Client: An exposed tyrosine sits on a strand of my target, a PASTA domain-containing protein from Eubacteriales.

The target is: MAAPVGGKVFSEILPYLEVNQGNKDEIQEMEKVETPDIMGKTVREAEKVLKERNLNMSMETEEVDKEVAIIKEQVPQAGITVNSGSLVYVKIE

My starting minibinder is: MSSPMSEEDLEEFLEAFQNYVKKAKGKSKKIGKIALAIIENIVDPEDALETLYQFAKMLQEEDPDGAEELLAFLEEQLKKYEKKNS

Co-folded model of the target and the binder:
């Protein structure tokens, strides 16, 4: 008599068959966060604030003195709800 | 009464914007991909549209022709949805 073929065989066999279990419980739940206000902060301060919120910073220039350069514009603007891991694009002088 | 953008309208807009970015070249394409990544993560469709407008104006110094083209695209898309309610 064949065992129940509805997939139970793999779940009851030794752990080396557990490779398939990693995919069946992946529920994609996006954490939401409000975009912080980083206007007027230095780049260093803004990076710290965004990191604490699980947000990333991007800007046009890669050559910046993080202690001196000031955030002049941000996108998205403060208060807009976004998914965690989202990008905040900034413009410095 | 206005209903400028539903979730379905946002999905249609994002698809159109993806095609716009696909046609873009060089720096405009790179910036367009950033804009798409930003707005697809915004929860509220109206915030997404406003954010894209802000981003487009932001890039005027970096790519004035690309910014103007993006703003024209956005105005045409917004006009389309607003006229549906007239």
């Amino acid at each position: 008599m064949a065992a129940p073929v509805g997939g139970k065989v793999f779940s009851e066999i030794l752990p080396y068959l557990e490779v398939n279990q990693g995919n069946k419980d992946e529920i994609q739940e996006m954490e939401k966060v409000e975009t912080p206000d980083i206007m007027g902060k230095t780049v260093r301060e803004a990076e710290k604030v965004l990191k604490e919120r699980n947000l990333n910073m991007s800007m046009e220039t890669e050559e910046v003195d993080k202690e001196v350069a000031i955030i002049k514009e941000q996108v998205p603007q403060a208060g807009i709800t976004v998914n965690s891991g989202s990008l905040v694009y900034v413009k410095i002088e | 009464m206005s209903s400028p953008m539903s979730e379905e309208d946002l999905e249609e807009f994002l698809e159109a914007f993806q095609n716009y970015v696909k046609k873009a070249k060089g720096k405009s394409k790179k910036i367009g991909k950033i804009a798409l990544a930003i707005i697809e993560n915004i929860v509220d469709p109206e915030d997404a549209l406003e954010t894209l407008y802000q981003f487009a104006k932001m890039l005027q110094e970096e790519d004035p022709d690309g910014a103007e083209e993006l703003l024209a695209f956005l105005e045409e898309q917004l006009k389309k949805y607003e006229k549906k309610n007239s």

Consultant: That is target Tyr89, which lies with Val75, Pro76, Ile80 and Leu87 on a hydrophobic surface edged by charges. All structures and outcomes here are computed, not measured. Each mutant is compared with the best binder so far, the template, which changes only when beaten.

Client: Does Q18R/Q54D/G66A help or hurt?

Consultant: It helps, by prediction, and becomes the template. In binder helix 3, Asp54 keeps the glutamine's hydrogen bond to target Gln77, and Thr51 gains contact with target Val75. The other replacements make no lasting target contact, though alanine may steady helix 4. None can be credited individually.

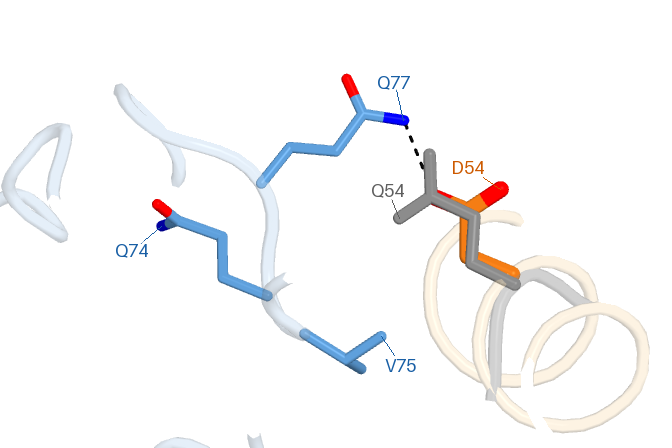
Q54D near target Gln74, Val75 and Gln77, with the old side chain gray, the new orange and target residues blue. Only one of the repeated predictions is pictured each time, with dashes for its possible hydrogen bonds; the discussion ignores those that don't recur across predictions.

Client: Does I42N/D47M/D54Q improve affinity?

Consultant: No, predicted affinity drops sharply. Binder loop residue Ile42 rests against target Pro76 and Ile80, whereas polar asparagine only grazes the surface. Met47 still meets target Ile80, but binder positions 41 and 54 each lose a hydrogen bond.

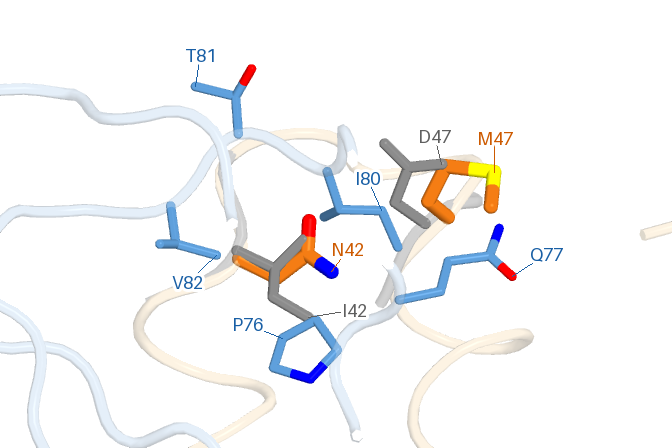
I42N and D47M near target Pro76, Ile80 and Val82.

Client: How does I38V/E62A fare against the template?

Consultant: About equally, in the prediction. In binder helix 2, the smaller Val38 still reaches target Pro76 and Leu87. Ala62 removes a negative charge near target Glu60, without net gain; binder Asn41 also loses a hydrogen bond.

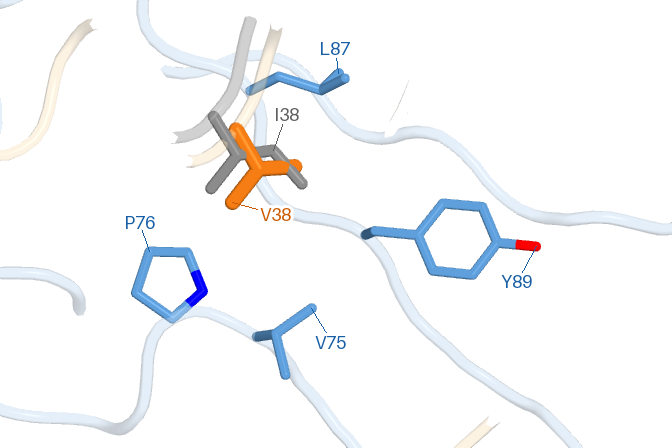
I38V near target Pro76 and Leu87.

Client: Is complex formation favored or disfavored by N19R/D47Y?

Consultant: Neither, as modelled. Binder position 19 stays off the interface, and Tyr47 meets target Ile80 as aspartate did. Binder Met58 gains a backbone hydrogen bond to target Lys91, while Ile42 loses target Pro76.

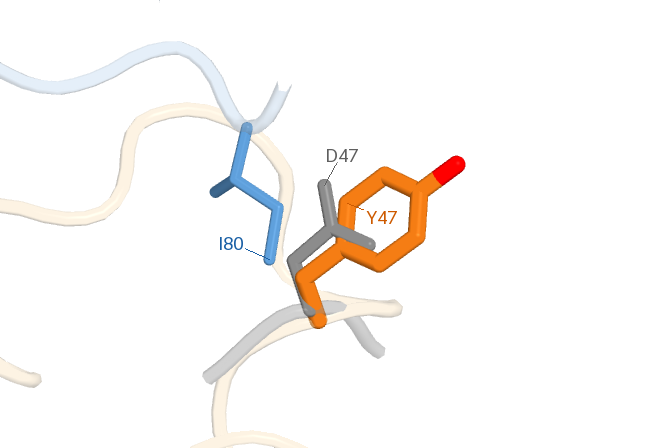
D47Y beside target Ile80.

Client: Does binding get worse or better with I42Y/V43I/D54Y?

Consultant: Much worse, most likely. Binder Tyr42 trades target Ile80 for Val82, Ile43 loses the backbone hydrogen bond to target Thr81, and Tyr54 cannot keep the bond to target Gln77. Extra bulk may push the loop off the target strand.

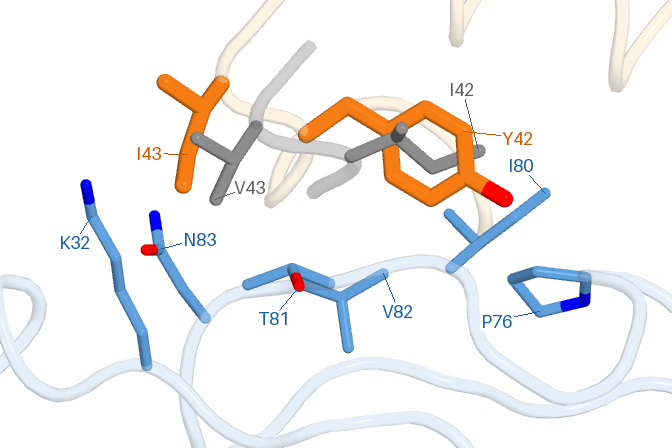
I42Y and V43I near target Lys32, Ile80, Thr81 and Val82.

Client: Summarize the binding consequence of E40D/M58R/D63E.

Consultant: Reduced binding is predicted. In binder helix 3, Met58 spreads across target Glu73, Gln74, Val75, Tyr89 and Lys91. Arginine keeps only Glu73, forming a salt bridge that probably cannot repay the lost packing. Binder Asp40 and Glu63 make no lasting target contact.

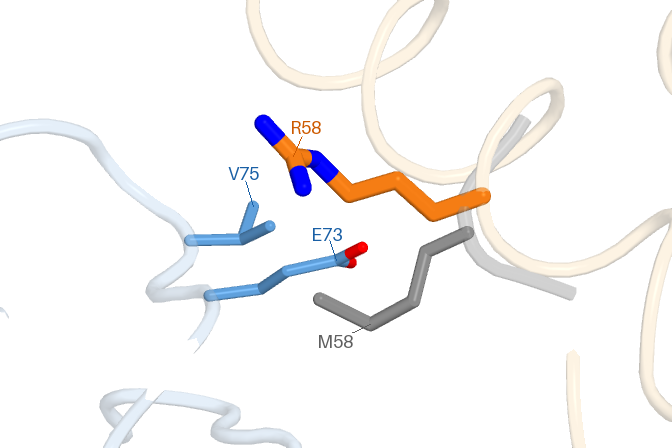
M58R near target Glu73 and Val75, with the old binder overlaid on the new pose.

Client: Does F55I/M58I/E62I help or hurt?

Consultant: It is predicted to hurt. Binder Phe55 spans target Val75 and Tyr89, but isoleucine reaches only Val75. Binder Ile58 retains just Tyr89, and Ile62 skims target Glu60. Hydrophobicity without reach seems insufficient here.

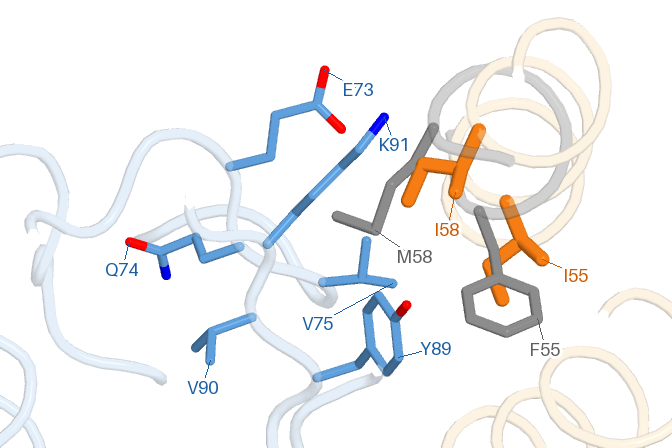
F55I and M58I near target Val75, Tyr89 and Lys91.

Client: Is affinity improved by I34F/D47Y?

Consultant: No, computed affinity falls. In binder helix 2, Phe34 adds target Leu87 to the existing Tyr89 contact, while Tyr47 still meets target Ile80. Since D47Y appeared in a neutral mutant, suspicion falls on the bulky phenylalanine, though the contacts show no clear cause.

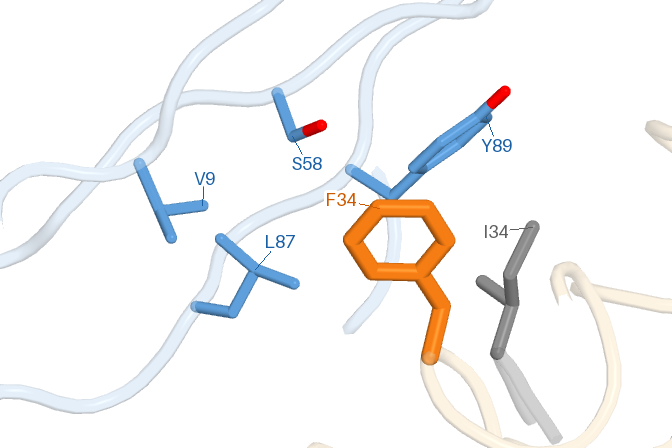
I34F near target Leu87 and Tyr89.

Client: How does N41Y/D54Y compare with the template?

Consultant: It fares worse in the prediction. Binder Tyr41 keeps backbone bonding to target Asn83 and adds contact with Gly85, but gives up asparagine's side-chain hydrogen bond. Binder Tyr54 touches target Gln77 without bonding. Either polar loss could matter.

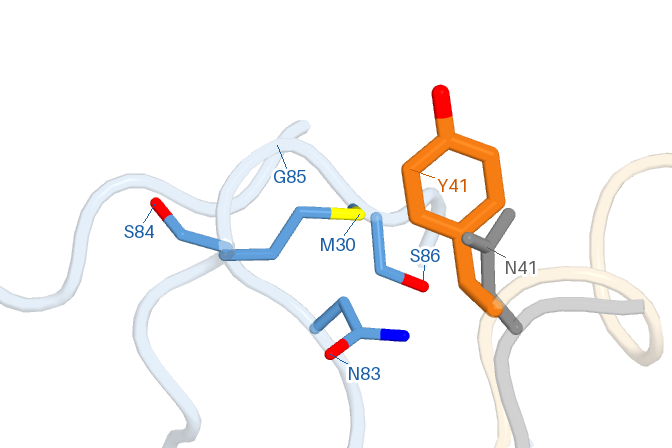
N41Y near target Asn83, Gly85 and Ser86.

Client: Does I31L/A37R favor or disfavor the complex?

Consultant: The complex is predicted to be favored, and this becomes the template. Neither helix 2 position had a lasting target contact; now Leu31 just brushes target Tyr89, and Arg37 still has none. The contacts don't explain the gain.

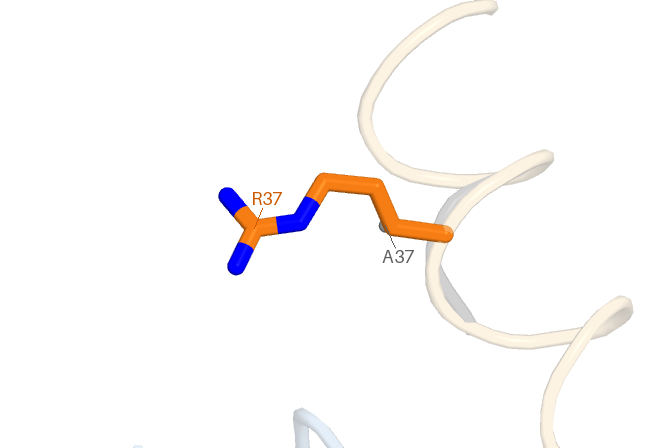
A37R, with the old binder overlaid on the new pose and no target residue close enough to draw.

Client: Is binding better or worse with D47Y/L59M/D63R?

Consultant: Worse, most likely. Binder Tyr47 keeps target Ile80, Met59 newly reaches target Tyr89, and loop residue Arg63 turns repulsion from target Glu60 into a salt bridge. These apparent gains leave the decline unexplained.

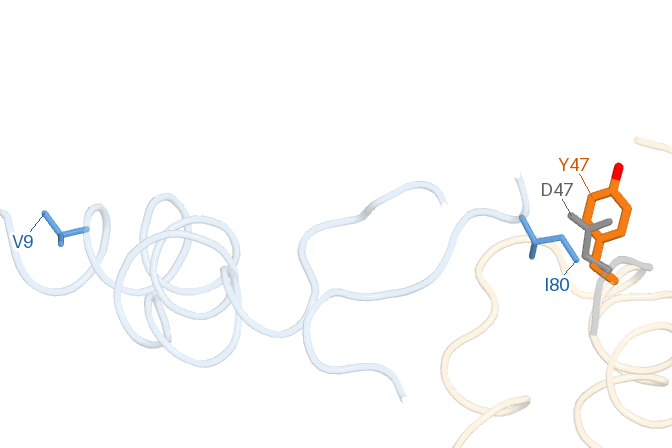
D47Y near target Val9 and Ile80.

Client: Sum up what K30R/E75K does to binding.

Consultant: Binding is predicted to be unaltered. These binder positions, in helices 2 and 4, have no lasting target contact before or after, which may be why even a charge reversal passes unnoticed.

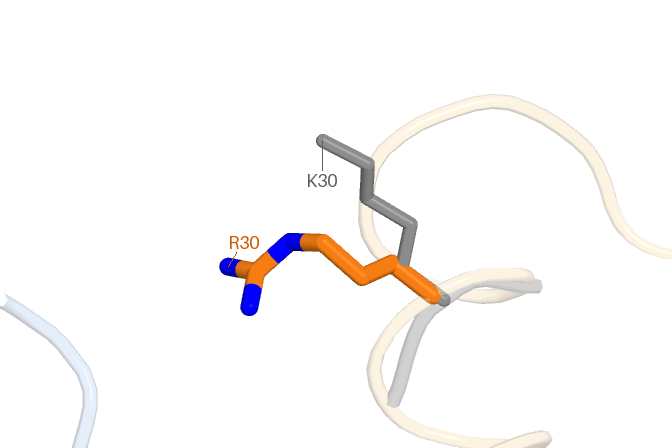
K30R, with no target residue close enough to draw.

Client: Does K27R/F55I/M58Y help or hurt?

Consultant: It hurts badly, by prediction. Binder Arg27 preserves lysine's salt bridge to target Glu60. However, Ile55 and Tyr58 both lose target Tyr89, and Tyr58 also loses Gln74. Uncovering the target's aromatic ring is a plausible cause.

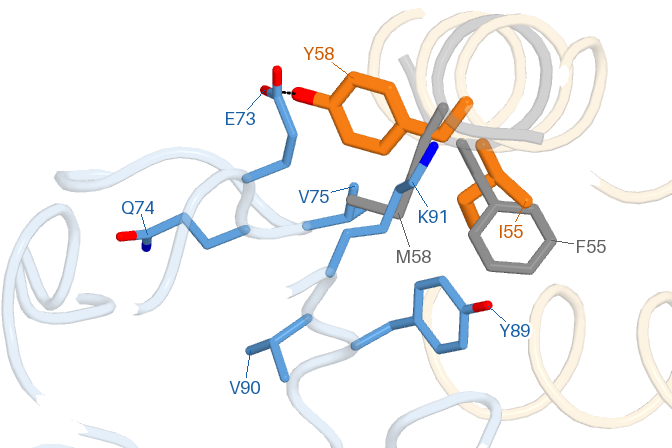
F55I and M58Y near target Gln74, Val75 and Tyr89.

Client: Does affinity improve with I42L/D54N/D63K?

Consultant: No, predicted affinity drops. Binder Leu42 only skims target Pro76 and Ile80, suggesting that shape matters as well as hydrophobicity. Binder Asn54 loses the bond to target Gln77, and a salt bridge from Lys63 to target Glu60 doesn't rescue the mutant.

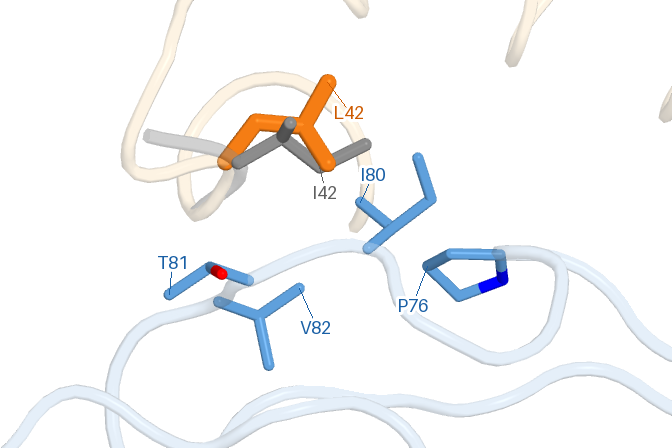
I42L near target Pro76 and Ile80.

Client: How does I38L/I42K/D54E fare?

Consultant: Far worse, as modelled. Binder Leu38 shifts from target Pro76 toward Val75 and Tyr89. Charged Lys42 abandons target Pro76 and Ile80 for Val82, and binder Val43 loses its backbone bond to target Thr81. Glu54 still bonds to target Gln77, so the disturbed hydrophobic patch seems the likelier cause.

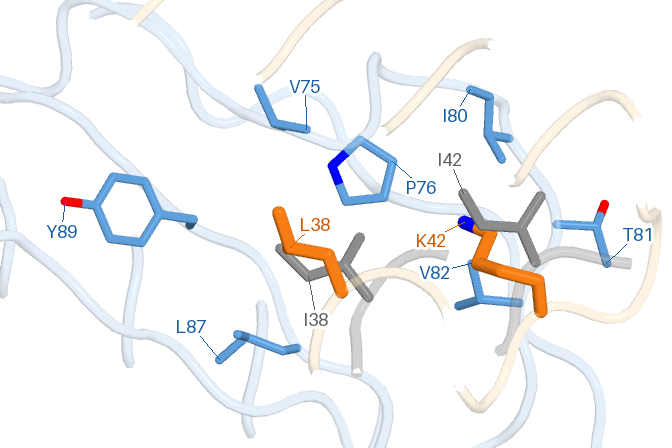
I38L and I42K near target Pro76, Ile80 and Val82.

Client: Is complex formation favored or disfavored by E7V/E46D/M58R?

Consultant: Strongly disfavored, the prediction says. Binder positions 7 and 46 stay off the interface. Arg58 again exchanges methionine's broad coverage for a salt bridge to target Glu73, and Asp54 loses its bond to target Gln77. Two declines with different companions implicate the arginine.

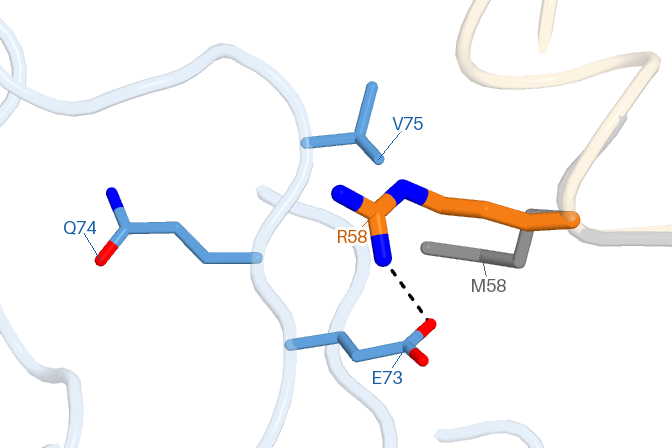
M58R near target Glu73, Gln74 and Val75, with the old binder overlaid on the new pose.

Client: Does binding get worse or better with I42V/D47G/E50Y?

Consultant: Most likely neither. Binder Val42 loses target Pro76 but holds Ile80, perhaps because it branches near the backbone like isoleucine. Gly47 gives up target Ile80 and Tyr50 loses a glancing touch on target Gln77, so both contacts look dispensable.

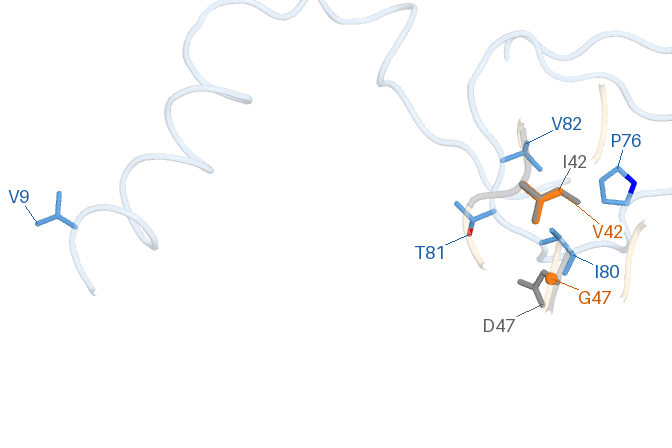
I42V and D47G near target Pro76 and Ile80.

Client: Which design is best overall?

Consultant: The template carrying Q18R/I31L/A37R/Q54D/G66A. It is predicted to bind far better than the start, with a confidently modelled interface.

Its sequence is: MSSPMSEEDLEEFLEAFRNYVKKAKGKSKKLGKIALRIIENIVDPEDALETLYDFAKMLQEEDPDAAEELLAFLEEQLKKYEKKNS

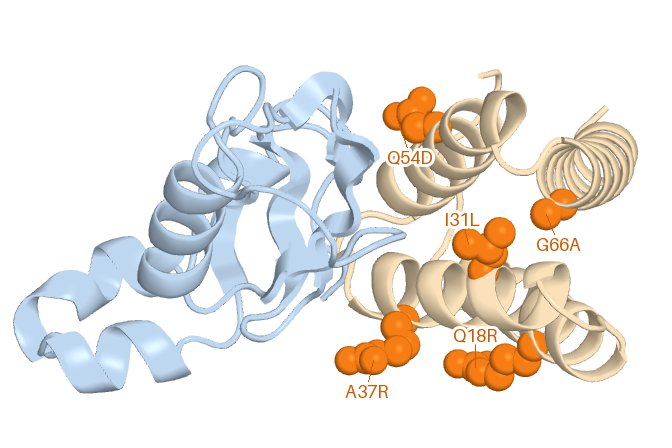
The final complex, with the target pale blue, the binder pale orange and changed side chains as orange spheres.

Client: What does this target want from a binder?

Consultant: The predictions favor covering target Val75 and Tyr89 with binder Phe55 and a long, flexible Met58, with Ile34 also against the tyrosine. For target Pro76, Ile80 and Leu87, they favor isoleucine at binder positions 38 and 42, with valine tolerated. Around that core, they favor keeping binder hydrogen bonds from Asn41 to target Asn83, Val43's backbone to target Thr81, and Asp54 to target Gln77. Binder Lys27 and Glu61 add salt bridges to target Glu60 and Lys91.

Replacements always came in groups, so individual lessons are inferences. Still, the predictions argue against polar, bulky or differently branched residues at binder position 42, against shortening Phe55, and against trading Met58's coverage for a salt bridge.